The starting design is a 66-residue minibinder that sits against a bacterial methylated-DNA--protein-cysteine methyltransferase, a DNA repair enzyme, using its second and third helices and the loop between them. All structures and binding outcomes here are predictions, with no experimental measurement behind them.

Target: MRLLSHGIIKITHQREGVKTKMVSVETLTTPVGRLCIIADGGGLKEIHIKRLPPINTIKSRYGKITEGYSHVVETVIAQLEKYFRGERVFFDGIPLNPEGTAFLKGVWAAMREIPYGEVRTYGELARKLETSPRAVGLACRMNPIPIVVPCHRVVAGDLSLYNYSGGLEIKRKLLELEGIKTAGGRIIIP

Starting design: QSRRFRSAEELRAHAEQLARQMAANGAPPERVAEARRQFEQMLALRPQAYEILTKDDLEAFFRHFQ

Modelled complex:
């Protein structure tokens, strides 16, 4: 595949009833594994860690895959590179366009408010969102944009890591990268 | 100890059981309908959700709408 100088994402103004499905797909090698990053004209849609979706699966969900540049993808990759070098990255200025229900999107939005290097418990988020810790846990497992939507920053009330969609090893690595120490599947408070 | 579902059919059956329990417990019909709608939207977005979710997760999801 030859790289062309068509670095411009073609953004079309869509009217109701017409669907133009086109996504950009890129990969990035990181300390937690190879990432697959998917975005469209509305923003970042998915990040997959280690187990990348087959091309046909992506096409089934979103239609065409463009070879052109995506400013969203370029920006998120640049910030991910800084993040994995240990810089405090906020992923601000990246529009998100995940598929999800109103409930799921509400939880994901609350997760984005958790600062780099901090954690919140499932209970804290549940109280804010007037739901249960288990329902917050469901939304964490359904998170289509890990890292940028920081479900790794959500832990159990006893400070155990509890669960992570990509595995506890990845959750631990992300937390430790952010300066949060862990041992035995738990966060260590200094 | 919560286990994941073996199939999408098993997940749907449990979700329907939970929706019926909501109704039996006095939840307004529009709230039961919203829970069902959001569950079906979630499945449409992630057809393999049965590999991710447990029965406790699904119970908590439906309780959110009560």
């Amino acid at each position: 595949m030859r790289l062309l100088s068509h670095g411009i994402i073609k953004i079309t103004h869509q009217r109701e009833g017409v669907k133009t499905k086109m996504v950009s797909v890129e990969t990035l090698t990181t300390p937690v594994g190879r990432l697959c990053i998917i975005a469209d004209g509305g923003g970042l849609k998915e990040i997959h860690i280690k187990r990348l979706p087959p091309i046909n699966t992506i096409k089934s969900r979103y239609g065409k895959i463009t070879e052109g540049y995506s400013h969203v993808v370029e920006t998120v990759i640049a910030q991910l590179e800084k993040y994995f070098r240990g810089e405090r990255v906020f992923f601000d200025g990246i529009p998100l366009n995940p598929e999800g229900t109103a409930f799921l999107k509400g939880v994901w939005a609350a997760m984005r408010e958790i600062p780099y290097g901090e954690v919140r418990t499932y209970g804290e988020l549940a109280r804010k969102l007037e739901t249960s810790p288990r329902a917050v846990g469901l939304a964490c497992r359904m998170n289509p944009i890990p890292i940028v939507v920081p479900c790794h920053r959500v832990v159990a009330g006893d400070l155990s890591l509890y669960n992570y969609s990509g595995g506890l090893e990845i959750k631990r690595k992300l937390l430790e990268l952010e300066g949060i120490k862990t041992a035995g599947g738990r966060i260590i408070i200094p | 100890q919560s286990r994941r579902f073996r199939s999408a059919e098993e997940l749907r059956a449990h979700a329907e059981q939970l929706a019926r329990q909501m109704a039996a417990n006095g939840a307004p019909p529009e709230r039961v309908a919203e829970a069902r709608r959001q569950f079906e939207q979630m499945l449409a977005l992630r057809p393999q959700a049965y590999e991710i979710l447990t029965k406790d997760d699904l119970e908590a999801f439906f309780r959110h709408f009560q």

On helix 2, Gln38 hydrogen-bonds to the target's Thr101 and Phe103 backbone, while Gln41, Met42 and Leu45 cover its Glu99 to Thr101 loop, Leu104 and Met142. The binder's loop lies over the target's Leu138, Arg141 and Met142. On helix 3, Asp57 forms salt bridges with the target's Arg134 and Arg141, and Phe61 and His64 meet its Phe103. Throughout, residues numbered 99 or higher belong to the target, and the rest to the binder. Each candidate is built on and compared with the template, the best design so far.

The first candidate, p.Ala49Val, is computed to be unfavorable. Ala49 rests against Met142 from the binder's loop, and with valine no reliable pose emerges. A branched side chain may crowd this spot or strain the loop.

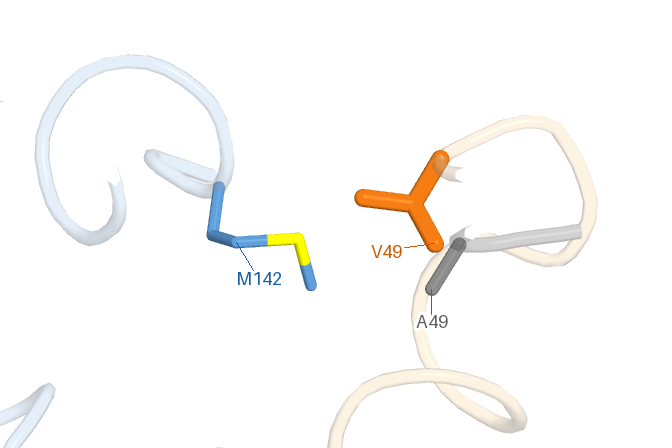
The p.Ala49Val site beside Met142, with the old side chain gray, the new one orange and target residues blue. The close-ups each come from a single predicted structure, whose polar contacts are dashed; the text follows the consensus of the predictions, so the two can differ.

Together, p.Gln41Glu, p.Arg46Phe and p.Ile52Met are computed to be strongly favorable. Glu41 keeps the contact with Thr101. In the loop, Arg46 touches Met142 and hydrogen-bonds to its backbone, whereas Phe46 gives up that bond and lies against both Leu104 and Met142. Met52 also reaches Met142, where Ile52 meets Arg141. Better coverage of a nonpolar patch is a plausible explanation, though no single mutation can be credited. All three enter the template.

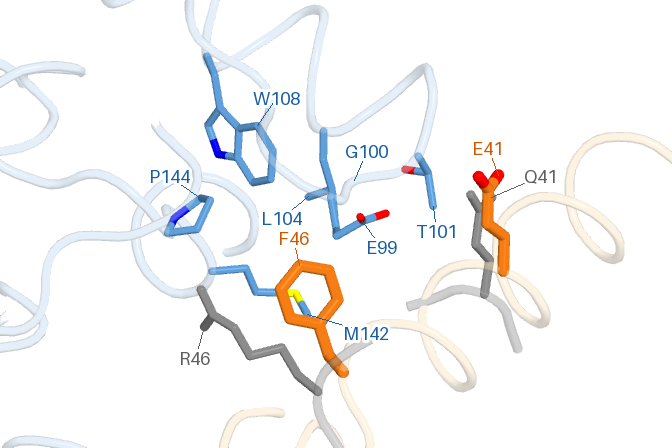
Mutations p.Arg46Phe and p.Gln41Glu near Thr101, Leu104 and Met142.

Pairing p.Glu41Ser with p.Phe46Val is computed to be highly unfavorable, and the binder's placement becomes uncertain. Both side chains are shorter, so they may fall short of Thr101 and of the Leu104 and Met142 patch, respectively.

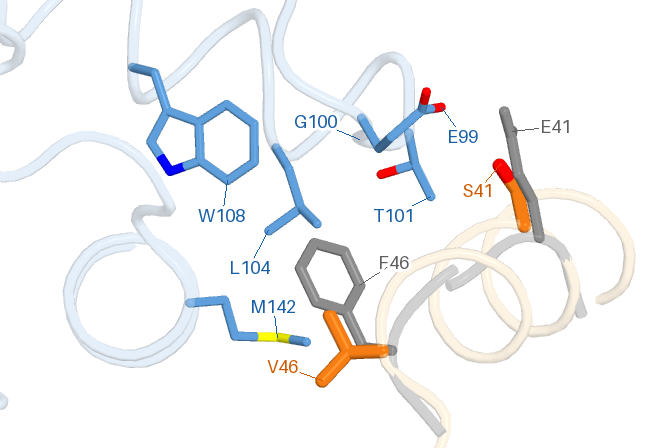
Mutations p.Phe46Val and p.Glu41Ser on the template's pose, near Thr101, Leu104 and Met142.

For p.Ala44Arg with p.Arg63Lys, the computed effect is favorable, and both are kept. Neither position, on helices 2 and 3 respectively, touches the target consistently before or after, and Gln38 loses its hydrogen bond to Thr101. The contacts do not explain the gain.

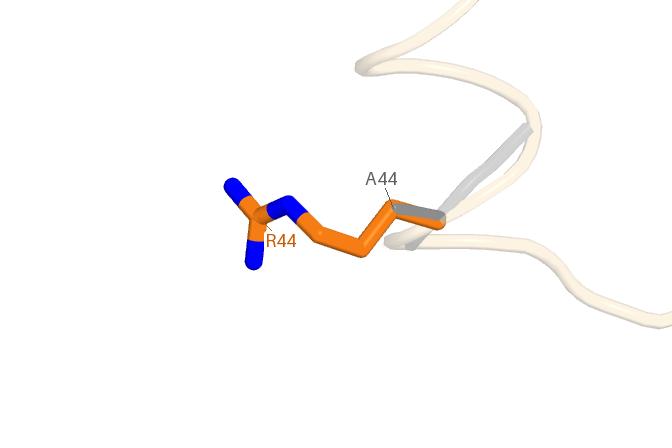
The p.Ala44Arg site, with no target residue close enough to show.

Near the end of helix 3, p.Phe65Tyr is computed to be unfavorable. Phe65 has no lasting target contact, and tyrosine only grazes Phe103. Meanwhile, Gln38 loses its backbone hydrogen bond to Phe103, Phe61 its packing on that residue, and His64 its packing on Thr131. The added hydroxyl may unsettle these neighbors.

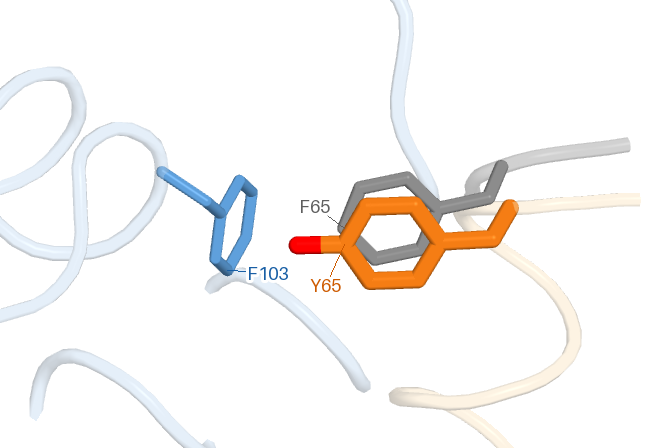
Mutation p.Phe65Tyr beside Phe103.

The combination of p.Ser2Gly, p.Ala27Val and p.Asp56Asn comes out as strongly unfavorable in the computation. Positions 2 and 27 lie in loops without steady target contact. On helix 3, Asn56 rests against Arg134 just as Asp56 does, but lacks its negative charge. Weaker attraction to the arginine could be responsible, as could effects of the other two mutations on the fold.

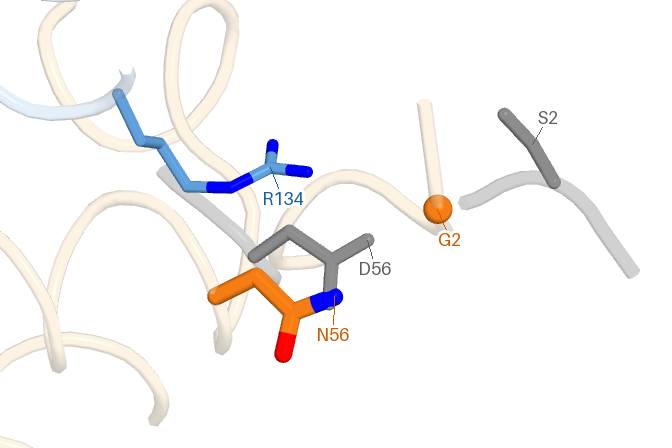
Mutations p.Asp56Asn and p.Ser2Gly, with Arg134 shown.

A candidate carrying p.Phe46Val, p.Met52Glu and p.His64Gln is computed to be very unfavorable, with no dependable pose. In the template, Phe46 spans Gly100, Leu104 and Met142. Met52 touches Met142 and makes a backbone hydrogen bond with Arg141, while His64 packs against Phe103 and hydrogen-bonds to Thr131. Removing two rings and placing a charge beside Met142 could each contribute.

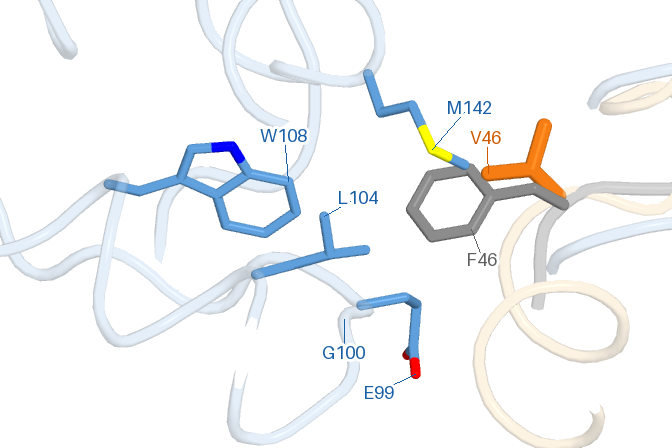
Mutation p.Phe46Val on the template's pose, near Gly100, Leu104 and Met142.

On helix 2, p.Gln38Phe and p.Leu45Asn are jointly computed to be highly unfavorable. Phenylalanine cannot reproduce the hydrogen bond from Gln38 to the Phe103 backbone, and asparagine is a polar substitute for the leucine covering Glu99 and Gly100. The binder settles differently, with Phe38 against Arg141 and Asn45 brushing Arg134, which suggests that the original face no longer fits.

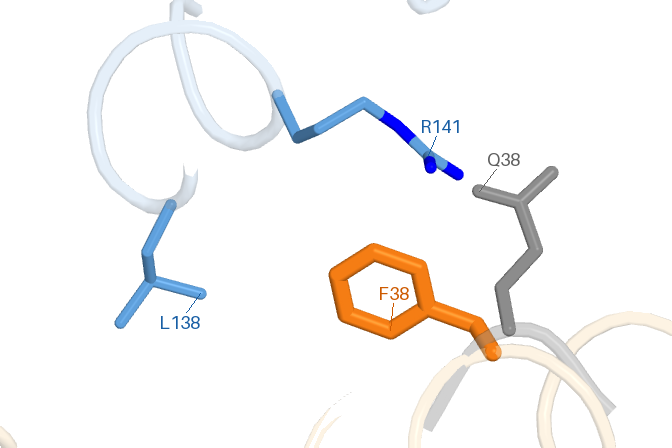
Mutation p.Gln38Phe near Leu138 and Arg141, with the template overlaid on the new pose.

By itself, p.Gln38Asn is computed to be strongly unfavorable. Asparagine retains the amide but is one methylene shorter. It only skims Thr101 and makes no bond to the Phe103 backbone, a loss that new packing of Met52 on Arg141 apparently cannot offset. Reach seems to matter here.

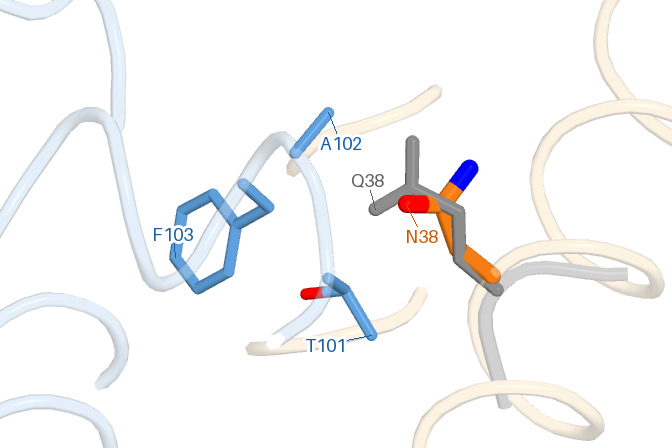
Mutation p.Gln38Asn beside Thr101, Ala102 and Phe103.

At the same position, p.Gln38Arg has a large unfavorable computed effect and leaves the pose unresolved. Arginine has ample length, but it is bulky, charged and unable to accept a hydrogen bond with its side chain. The Phe103 backbone probably suits a neutral amide at glutamine's distance.

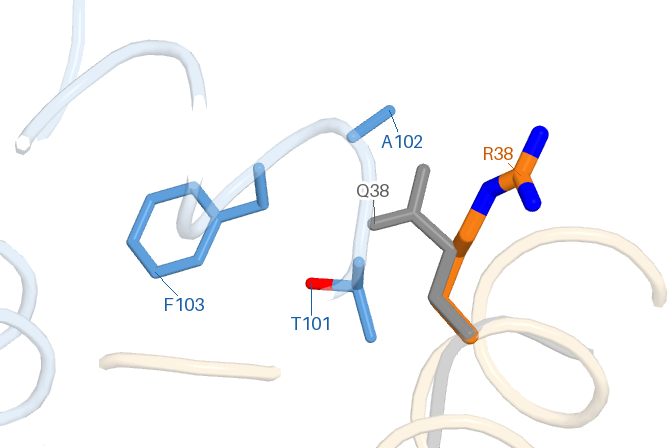
Mutation p.Gln38Arg on the template's pose, beside Thr101, Ala102 and Phe103.

Combining p.Glu41Gln, p.Phe46Ala and p.Met52Phe is computed to be very unfavorable, and no clear docking arrangement remains. Gln41 already contacts Thr101 in the starting design. Suspicion therefore falls more on removing the ring that covers Leu104 and Met142, or on replacing the flexible Met52 with a rigid aromatic, though neither is tested alone.

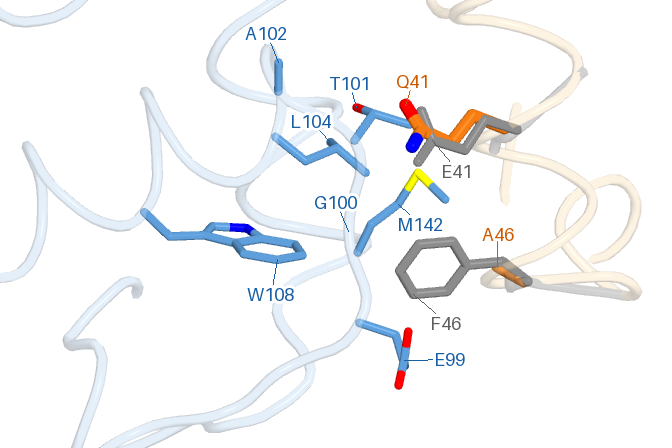
Mutations p.Phe46Ala and p.Glu41Gln on the template's pose, near Thr101, Leu104 and Met142.

On helix 3, p.Asp57Trp with p.Ala60Leu is computed to be strongly unfavorable, yielding no trustworthy pose. Tryptophan cannot form the salt bridges that Asp57 makes with Arg134 and Arg141. Leucine adds bulk where Ala60 fits against Arg134 and Ala135, possibly holding the helices apart.

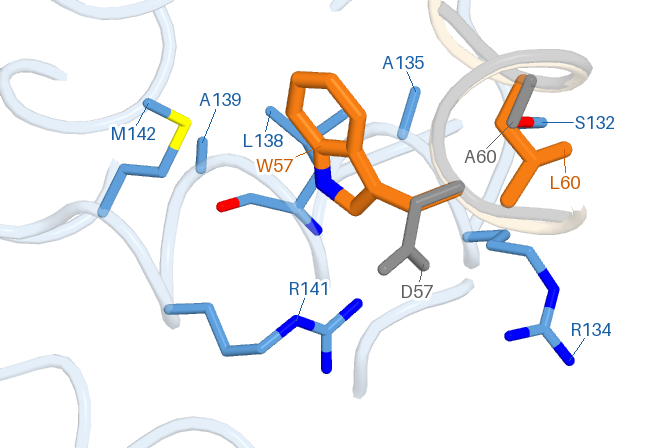
Mutations p.Asp57Trp and p.Ala60Leu on the template's pose, near Arg134, Ala135 and Arg141.

The mutation p.Leu11Met is computed to be favorable and joins the template. Neither leucine nor methionine at this helix 1 position makes steady contact with the target. An adjustment within the binder's fold is conceivable, but the interface offers no explanation.

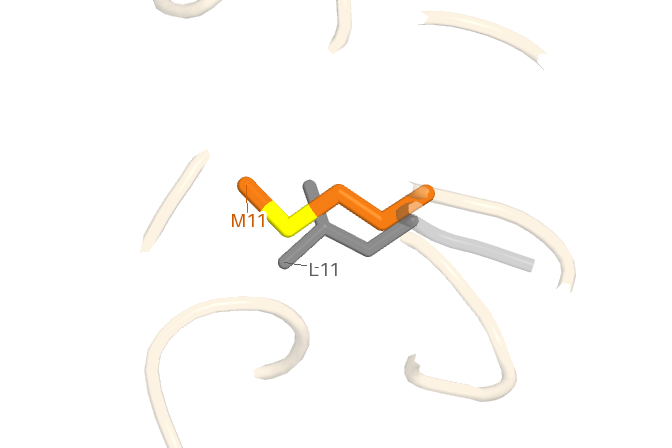
The p.Leu11Met site, with no target residue within drawing range.

With p.Met42Phe, p.Ala49Pro and p.Leu53Phe, the computed result is highly unfavorable and the pose is indeterminate. All three original residues border Met142: Met42 from helix 2, and Ala49, only lightly, and Leu53 from the loop. Leu53 also meets Leu138. Two more aromatic rings may overfill this area, and proline may distort the loop.

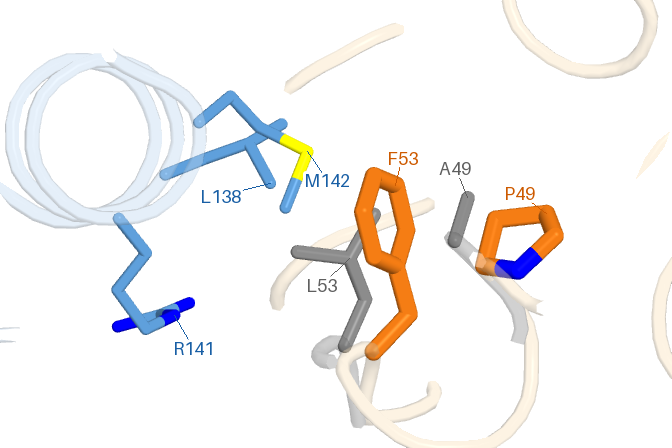
Mutations p.Leu53Phe and p.Ala49Pro near Leu138, Arg141 and Met142.

The pair p.Lys55Glu and p.Phe65Tyr is computed to be very unfavorable, with no credible placement of the binder. In the template, Lys55 has no persistent target contact and Phe65 only brushes Phe103. Tyr65 has already carried a predicted cost alone, but this candidate cannot separate the two effects.

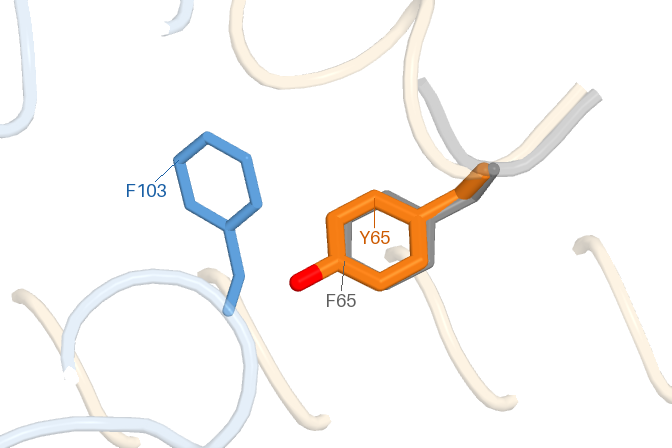
Mutation p.Phe65Tyr on the template's pose, beside Phe103.

Taken alone, p.Lys55Glu is computed to be strongly unfavorable and likewise gives no reliable pose, so the charge reversal suffices without Tyr65. Target contacts do not account for this. One possibility is that another acid beside Asp56 and Asp57 destabilizes the start of helix 3.

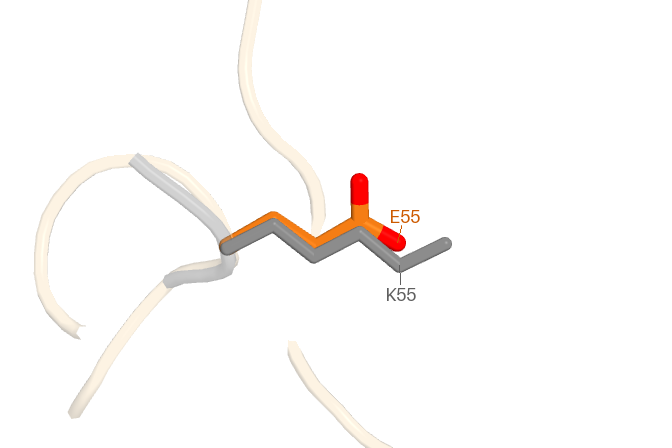
Mutation p.Lys55Glu on the template's pose, with no target residue near enough to draw.

Introducing p.Leu45Phe, p.Phe46Leu and p.Ala60Arg has a large unfavorable computed effect. The binder adopts another pose, in which positions 45 and 46 leave the Gly100 region: Phe45 meets Arg134, and Leu46 meets Arg134, Ala135 and Leu138. Position 60 moves the opposite way, with arginine hydrogen-bonding to the backbones of Glu99 and Met142. Its size and charge probably fit poorly in alanine's place beside Arg134, although all three mutations may drive the shift.

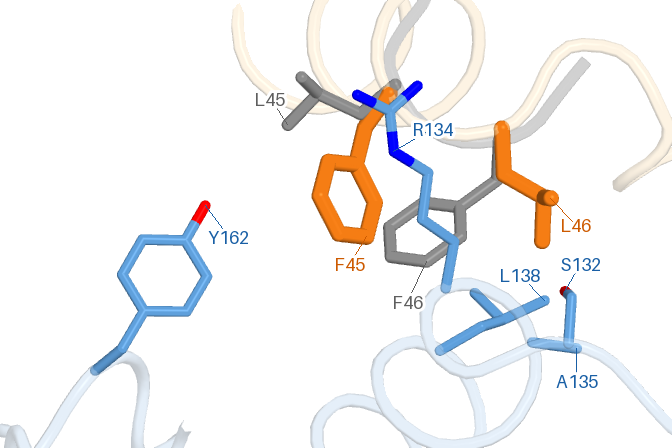
Mutations p.Phe46Leu and p.Leu45Phe near Arg134, Ala135 and Leu138, with the template overlaid on the new pose.

Together, p.Gln38Asn and p.Asp56Asn are computed to be highly unfavorable. Gln38 packs on Thr101 and bonds to the Phe103 backbone, whereas Asn38 merely grazes Thr101. Asn56 stays against Arg134. Since Asn38 alone is heavily penalized on an earlier template, the share due to the lost charge remains unknown.

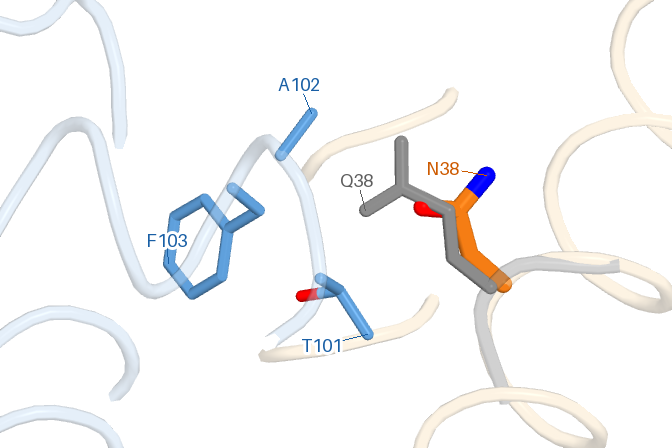
Mutation p.Gln38Asn near Thr101, Ala102 and Phe103.

The best design overall carries p.Leu11Met, p.Gln41Glu, p.Ala44Arg, p.Arg46Phe, p.Ile52Met and p.Arg63Lys. It is computed to be far more favorable than the start, and its interface is predicted with confidence.

Final design: QSRRFRSAEEMRAHAEQLARQMAANGAPPERVAEARRQFEEMLRLFPQAYEMLTKDDLEAFFKHFQ

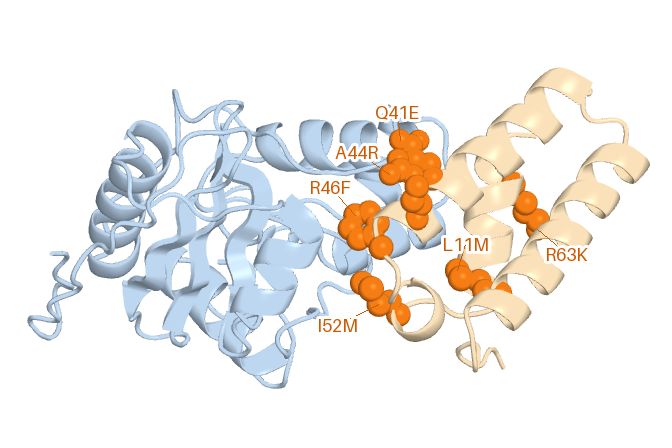
The final complex, with the target pale blue, the binder pale orange and side chains that differ from the start as orange spheres.

Against this target, the predictions favor nonpolar coverage of Leu104, Leu138 and Met142, flanked by well-placed polar contacts. The binder's Phe46 supplies a broad ring, supported by the aliphatic Met42, Met52 and Leu53, while Glu41 and Leu45 cover the target's Glu99 to Thr101 loop. Gln38 provides an amide long enough to reach the Phe103 backbone. On helix 3, the predictions favor acids at 56 and 57 facing the target's arginines, a small residue at 60, and the rings of Phe61 and His64 against Phe103.

The clearest changes to avoid, each predicted to be costly alone, are asparagine or arginine at 38, valine at 49, glutamate at 55 and tyrosine at 65. Smaller residues at 46, extra bulk at 42, 52, 53 or 60, and loss of either acid on helix 3 also appear disfavored, though that evidence comes only from combined mutations.